# Minibinder variants against a YdhG-like domain-containing protein

The target is a YdhG-like domain-containing protein from Bacillota.

Target sequence: METLEDFLTKIDDPQNRMRTEEIFAWVMKEFPTLEPKIAWNQPMFSDHGTYIIGFSVSKKHLAVSPEGAGITHFTDAIAEAGYDHTKLLVRIPWNGPVDFELLRKMIAFNISDKANCETFWRK

Starting binder: GPSFFALYFPYRDPLKKILKPIFKEIARKGKYRGKSEQEIDDIVDEIVEDLIERLFEVIDDLLN

Predicted starting complex, target first:
């Protein structure tokens, strides 16, 4: 069973690996109640058994998944950060800055919005 | 309806494994003829990722 450390070792580009490690450390520091896990080979953070935020690595970006409600709620802030998004993912280019304020807002929103959620995914 | 994140995450990597070789062969014969294998892999990886995300958007539309 993979850990966050195992996932990080699979990122070939050292700068992308360091950035991803920095983001994971930042999440755990800012949100110490979140539980890190690997599901379907993807790093995720959960709270009381519900999914809060997940990450996947691509060649040109780090993808961030706050569920559809998170993307809808933060559509304007995603655009202001200069990021592309789909219905599923926010794309943080490796060659640009990480907007930690946006990440904080998305995580805090999901913790609050899903406080009474008893399933892994939103219904 | 069901969360399509629950469908997207389990199927993303398996679908990439199936689709990338097919799209790389098409790319070699077409628009990207003459590019290196690394360039073709990078281009196709982006195309396949985008296609898979759009597929699950369609699935979500059909379910909801």
């Amino acid at each position: 069973m993979e850990t966050l450390e195992d996932f990080l070792t699979k990122i070939d580009d050292p700068q992308n690996r360091m950035r991803t490690e920095e983001i994971f450390a930042w999440v755990m520091k800012e949100f110490p109640t979140l539980e890190p896990k690997i599901a379907w080979n993807q790093p995720m953070f959960s709270d009381h058994g519900t999914y809060i935020i997940g990450f996947s690595v691509s060649k040109k970006h780090l993808a961030v998944s706050p569920e559809g409600a998170g993307i809808t709620h933060f559509t304007d802030a995603i655009a202001e950060a200069g990021y592309d998004h789909t219905k599923l993912l926010v794309r943080i280019p490796w060659n640009g800055p990480v907007d930690f304020e946006l990440l904080r807002k998305m995580i805090a929103f999901n913790i609050s919005d899903k406080a009474n959620c008893e399933t892994f995914w939103r219904k | 309806g069901p969360s399509f994140f629950a469908l997207y995450f389990p199927y993303r990597d398996p679908l990439k494994k199936i689709l990338k070789p097919i799209f790389k062969e098409i790319a070699r014969k077409g628009k990207y003829r003459g590019k290196s294998e690394q360039e073709i892999d990078d281009i196709v990886d982006e195309i396949v990722e985008d296609l898979i995300e759009r597929l699950f958007e369609v699935i979500d539309d059909l379910l909801n």

Every structure and binding effect described here is a computer prediction rather than a measurement.

## F5Y + D61Q

What happens when the starting binder, the initial reference, takes F5Y in helix 1 and D61Q in helix 2?

Result: The modelled interaction gets stronger, and this mutant becomes the reference. Tyr5 keeps the phenylalanine's packing, reaches target Tyr51 and hydrogen-bonds to the target backbone at Glu67 and Leu88. Gln61 gives up a salt bridge to target Lys87. The new bonds may outweigh that loss, though neither swap is tested alone.

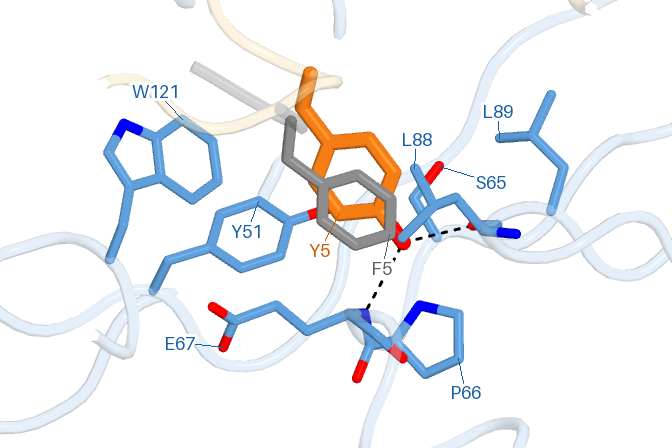
F5Y, old side chain gray and new orange, with target residues including Tyr51, Glu67 and Leu88 in blue. Here and below, any dashes link polar atoms that lie close in one sampled model; only those that persist from model to model count as bonds in the text.

## Y5T

How does Y5T fare at the same position?

Result: The modelled interaction weakens, so Tyr5 stays. Threonine still touches target Glu67, Leu88 and Trp121, but loses Tyr51, Ser65 and the backbone hydrogen bonds, probably through its shorter reach.

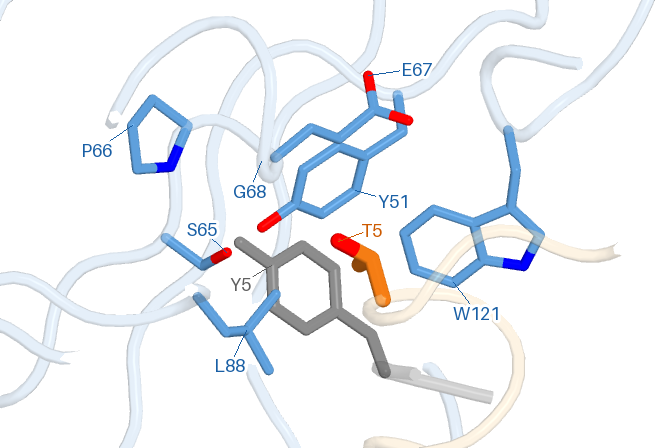
Y5T beside target Tyr51, Ser65, Glu67 and Leu88.

## F4V + R12M

What do F4V + R12M do in helix 1?

Result: Predicted binding is about the same, and neither swap is kept. Val4 retains target Leu88 but not Leu89, while Met12 loses arginine's hydrogen bond to the target's Val57 backbone. New packing elsewhere, including binder Tyr8 against target Leu88, may compensate.

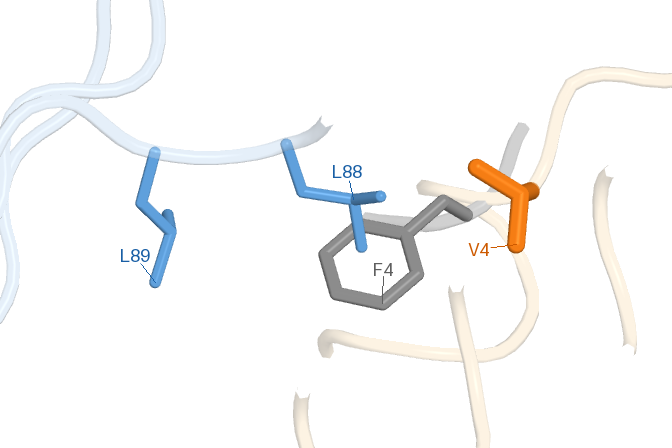
F4V near target Leu88 and Leu89.

## S3F

What about S3F, in the loop before helix 1?

Result: The modelled interaction hardly changes, and the reference stands. Serine rests against target Trp121, whereas phenylalanine finds no lasting partner, suggesting that this contact matters little.

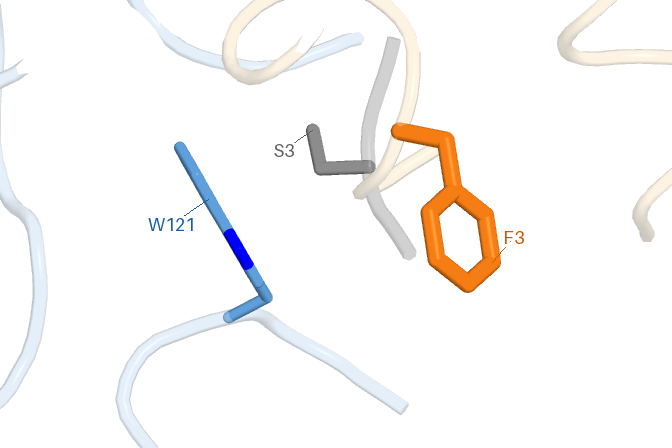
S3F with target Trp121.

## F9D + D42E

How does the binder respond to F9D in helix 1 with D42E in helix 2?

Result: The modelled interaction becomes far weaker, and the mutant is dropped. In the reference, Phe9 lies against target Trp40 and Gln42, and Asp42 pairs with target Lys59. The mutant cannot be placed reliably; exchanging an interface ring for a charge is a plausible cause.

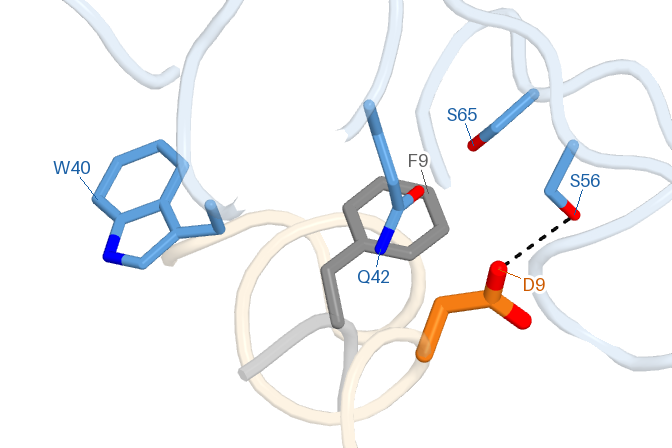
F9D near target Trp40 and Gln42.

## F9S + E49D

What follows from pairing F9S with E49D in helix 2?

Result: Predicted binding weakens, leaving the reference unchanged. The swaps remove the Phe9 ring and shorten Glu49, which hydrogen-bonds to target Ser58. The mutant's placement is uncertain, so its contacts cannot settle which swap matters.

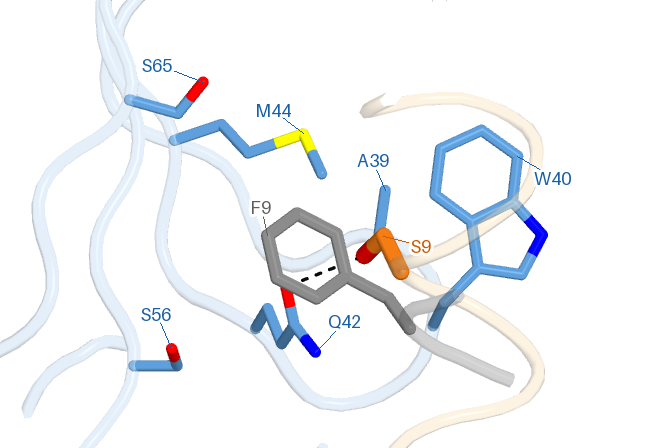
F9S near target Trp40, Gln42 and Met44.

## Y5L + E57W

Where does Y5L lead when combined with E57W in helix 2?

Result: The modelled interaction gets weaker, and both swaps are discarded. Leu5 preserves tyrosine's packing partners, and Trp57 still touches target Lys87, but both positions lose their hydrogen bonds to the target backbone. Packing alone seems not to replace them.

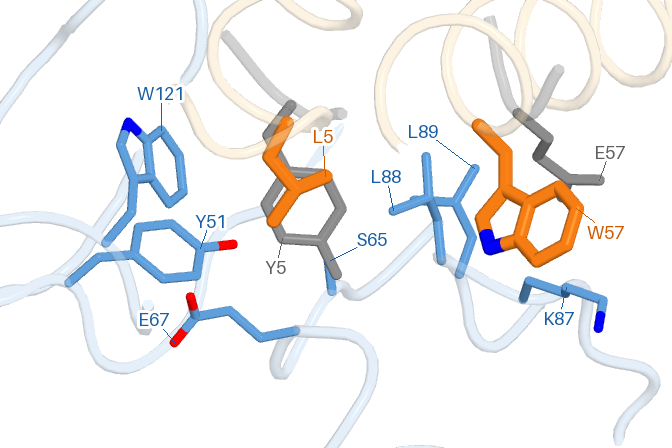
Y5L + E57W with target Tyr51, Glu67, Lys87 and Leu88.

## E53L + E57W

What is the effect of E53L + E57W, both in helix 2?

Result: A much weaker modelled interaction leaves the reference in place. Binder Glu53 forms a salt bridge with target Arg91, and binder Glu57 bonds to the target's Lys87 backbone. The mutant has no dependable binding geometry, perhaps because hydrophobic replacements suit this basic patch poorly.

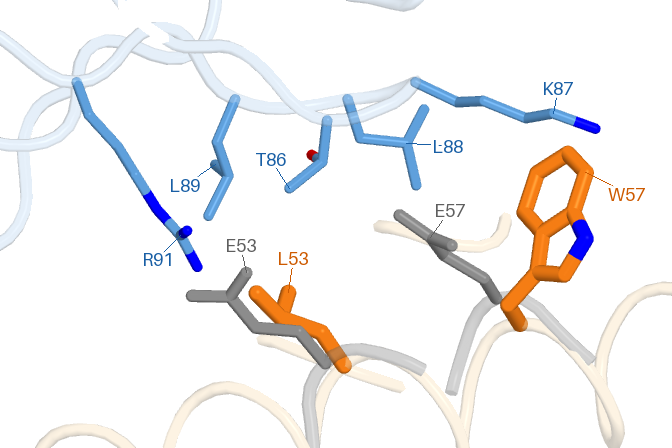
E53L + E57W near target Lys87, Leu89 and Arg91.

## Y5N

How does Y5N compare with the reference?

Result: It strengthens the modelled interaction and is carried forward. Asn5 trades tyrosine's backbone bonds and some packing for a hydrogen bond to target Ser65. Binder Tyr8 gains a bond to target Ser56, and binder Phe9 reaches target Tyr51 and Gly54. A compact polar residue may let its neighbours settle closer.

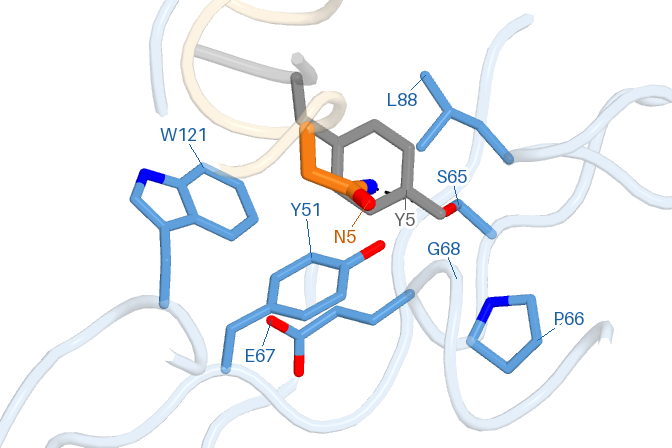
Y5N among target Tyr51, Ser65, Glu67 and Trp121.

## E57Y

What does E57Y do on its own?

Result: Predicted binding falls sharply, so Glu57 remains. Glutamate lies against target Lys87 and bonds to its backbone; with tyrosine, no reliable arrangement emerges. This site appears to prefer an acid to a bulky ring.

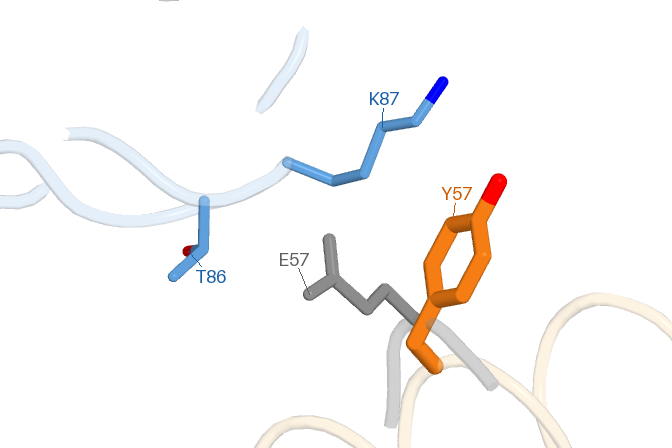
E57Y beside target Thr86 and Lys87.

## A6V + E57Q

What happens with A6V in helix 1 plus E57Q?

Result: The modelled interaction is far weaker, and neither swap survives. Valine adds bulk where binder Ala6 meets target Trp121, while glutamine removes the charge beside target Lys87. Either could be responsible, and the mutant's contacts are too uncertain to tell.

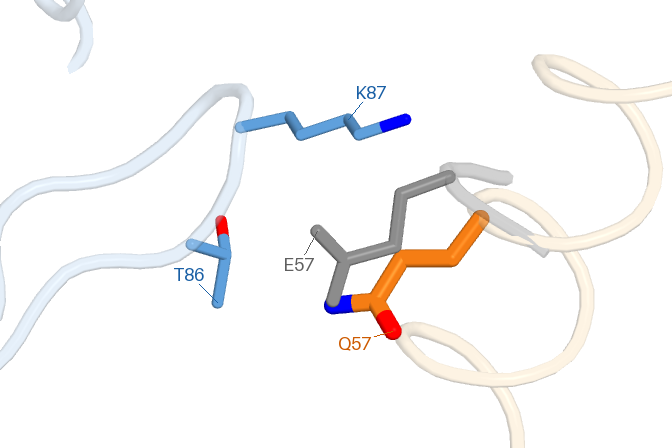
E57Q beside target Thr86 and Lys87.

## P10K

How does P10K in helix 1 affect the design?

Result: The modelled interaction strengthens, giving a new reference. Like proline, Lys10 touches target Trp40, and binder Phe9 now also meets target Phe55. Lysine may allow a more regular helix while its long hydrocarbon stem rests on the tryptophan.

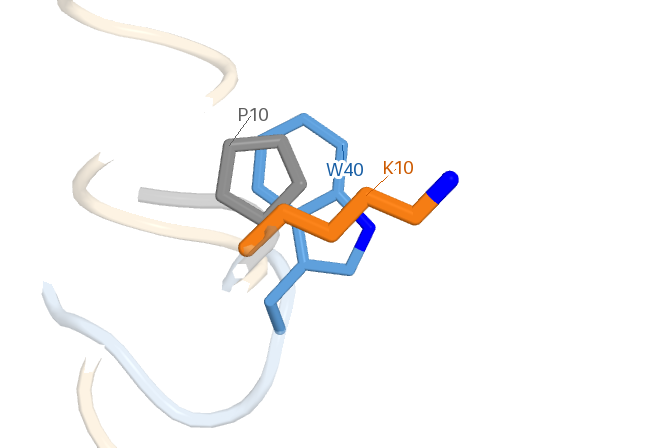
P10K next to target Trp40.

## N5T + E57D

What comes of N5T + E57D, one swap in each helix?

Result: Predicted binding grows stronger, and both are kept. Thr5 loses the hydrogen bond to target Ser65 but gains packing against Tyr51. Asp57 preserves the charge, the contacts with target Thr86 and Lys87, and the backbone bond. The contacts do not clearly explain the gain, and threonine's earlier loss to tyrosine cautions against crediting it alone.

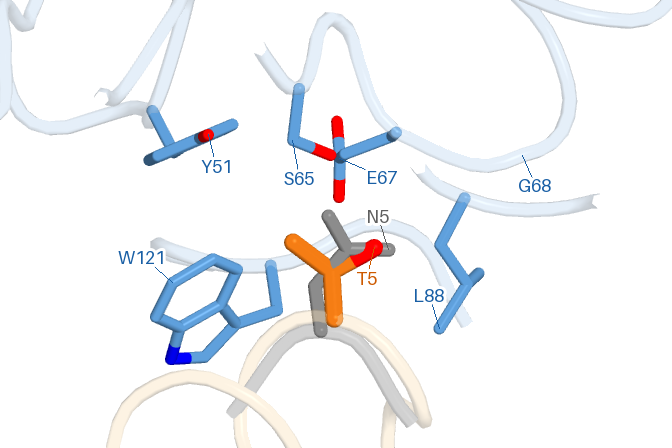
N5T among target Tyr51, Ser65, Glu67 and Trp121.

## F4V + E49D

How do F4V and E49D behave together?

Result: This mutant has a stronger modelled interaction and becomes the reference. Val4 still touches target Leu88, and Asp49, like glutamate, meets target Ser58 and bonds to the Lys59 backbone. Binder Arg12 loses a bond to target Ser58, so the contacts offer no obvious explanation.

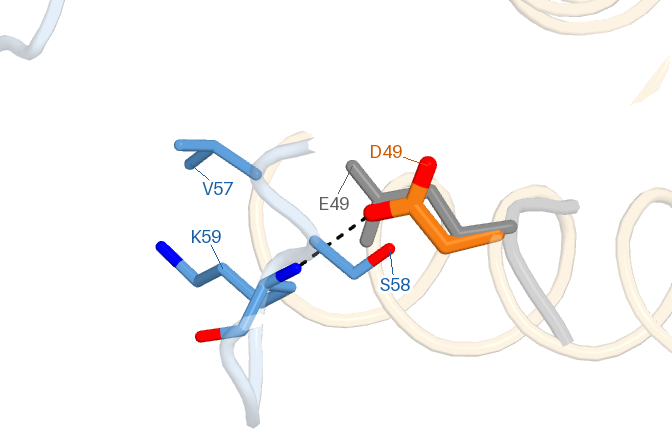
E49D alongside target Val57, Ser58 and Lys59.

## Y8L + D57E

What changes with Y8L in helix 1 and D57E?

Result: The modelled interaction weakens greatly, and the reference holds. Leu8 touches target Leu88 but gives up tyrosine's hydrogen bond to Ser56 and its packing against Ser56 and Leu89. Glu57 lacks aspartate's bond to the target's Lys87 backbone. Both losses may contribute.

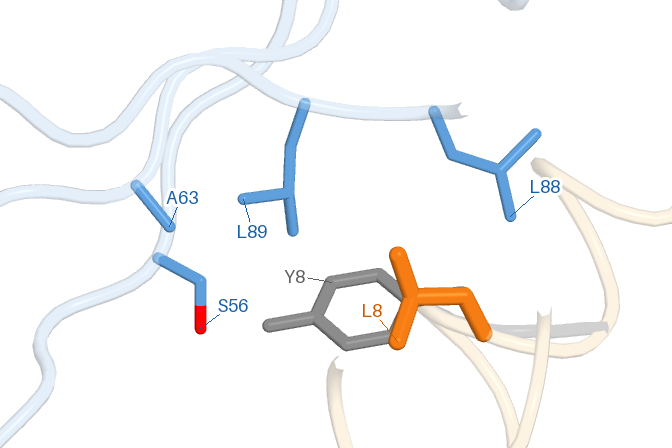
Y8L near target Ser56, Leu88 and Leu89.

## A6Y + E53H

How does the mutant carrying A6Y + E53H perform?

Result: Predicted binding is much weaker, so it is set aside. Tyr6 keeps alanine's target partners, Trp40 and Trp121. His53 hydrogen-bonds to target Arg91 but loses glutamate's salt bridge there and its bonds to target Ser58 and His61. That broken network is a likely cause, though bulk at position 6 could also matter.

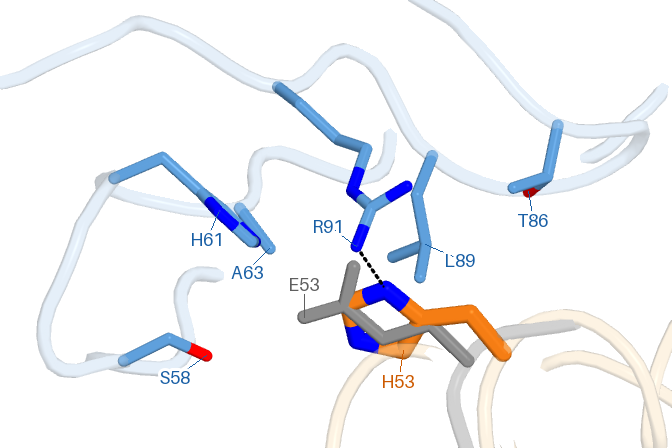
E53H among target Ser58, His61 and Arg91.

## F9D

What does F9D do as a single swap?

Result: The modelled interaction gets far weaker, and Phe9 is retained. Aspartate keeps target Trp40 and Gln42 but loses Met44, Tyr51, Gly54, Phe55 and Ser65. A short, charged side chain probably underfills this largely nonpolar pocket and is costly to bury.

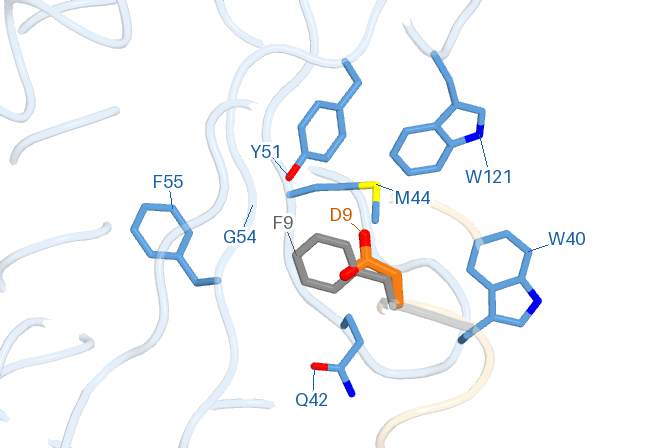
F9D with target Trp40, Gln42, Met44, Tyr51 and Phe55.

## What does this target want from a binder?

The best design carries F4V + F5T + P10K + E49D + E57D + D61Q, and its modelled interaction is far stronger than the starting binder's.

Final binder: GPSVTALYFKYRDPLKKILKPIFKEIARKGKYRGKSEQEIDDIVDEIVDDLIERLFDVIDQLLN

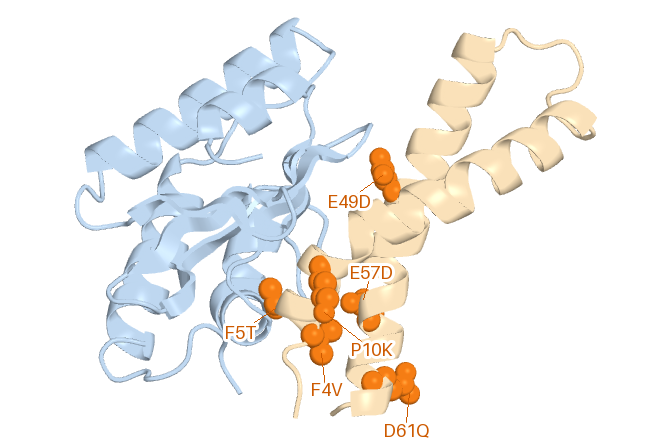
The final complex, target pale blue and binder pale orange, with side chains that differ from the start as orange spheres.

On helix 1, the predictions favor Phe9 in the pocket around target Trp40, Met44 and Tyr51, with binder Tyr8 bonding to target Ser56. Position 5 does best with a compact polar residue, although threonine succeeds only alongside Asp57. Lysine outperforms proline at position 10, and valine suffices at position 4.

On helix 2, they favor acids facing the target's basic residues: Glu53 at target Arg91, Asp57 at target Lys87, and Asp42 and Asp49 around target Lys59.

The predictions argue against small polar or acidic residues at position 9 and aromatic ones at 57. Removing the charge at 53 or 57, replacing Tyr8 with leucine and enlarging Ala6 also look risky, though that evidence comes mostly from paired swaps.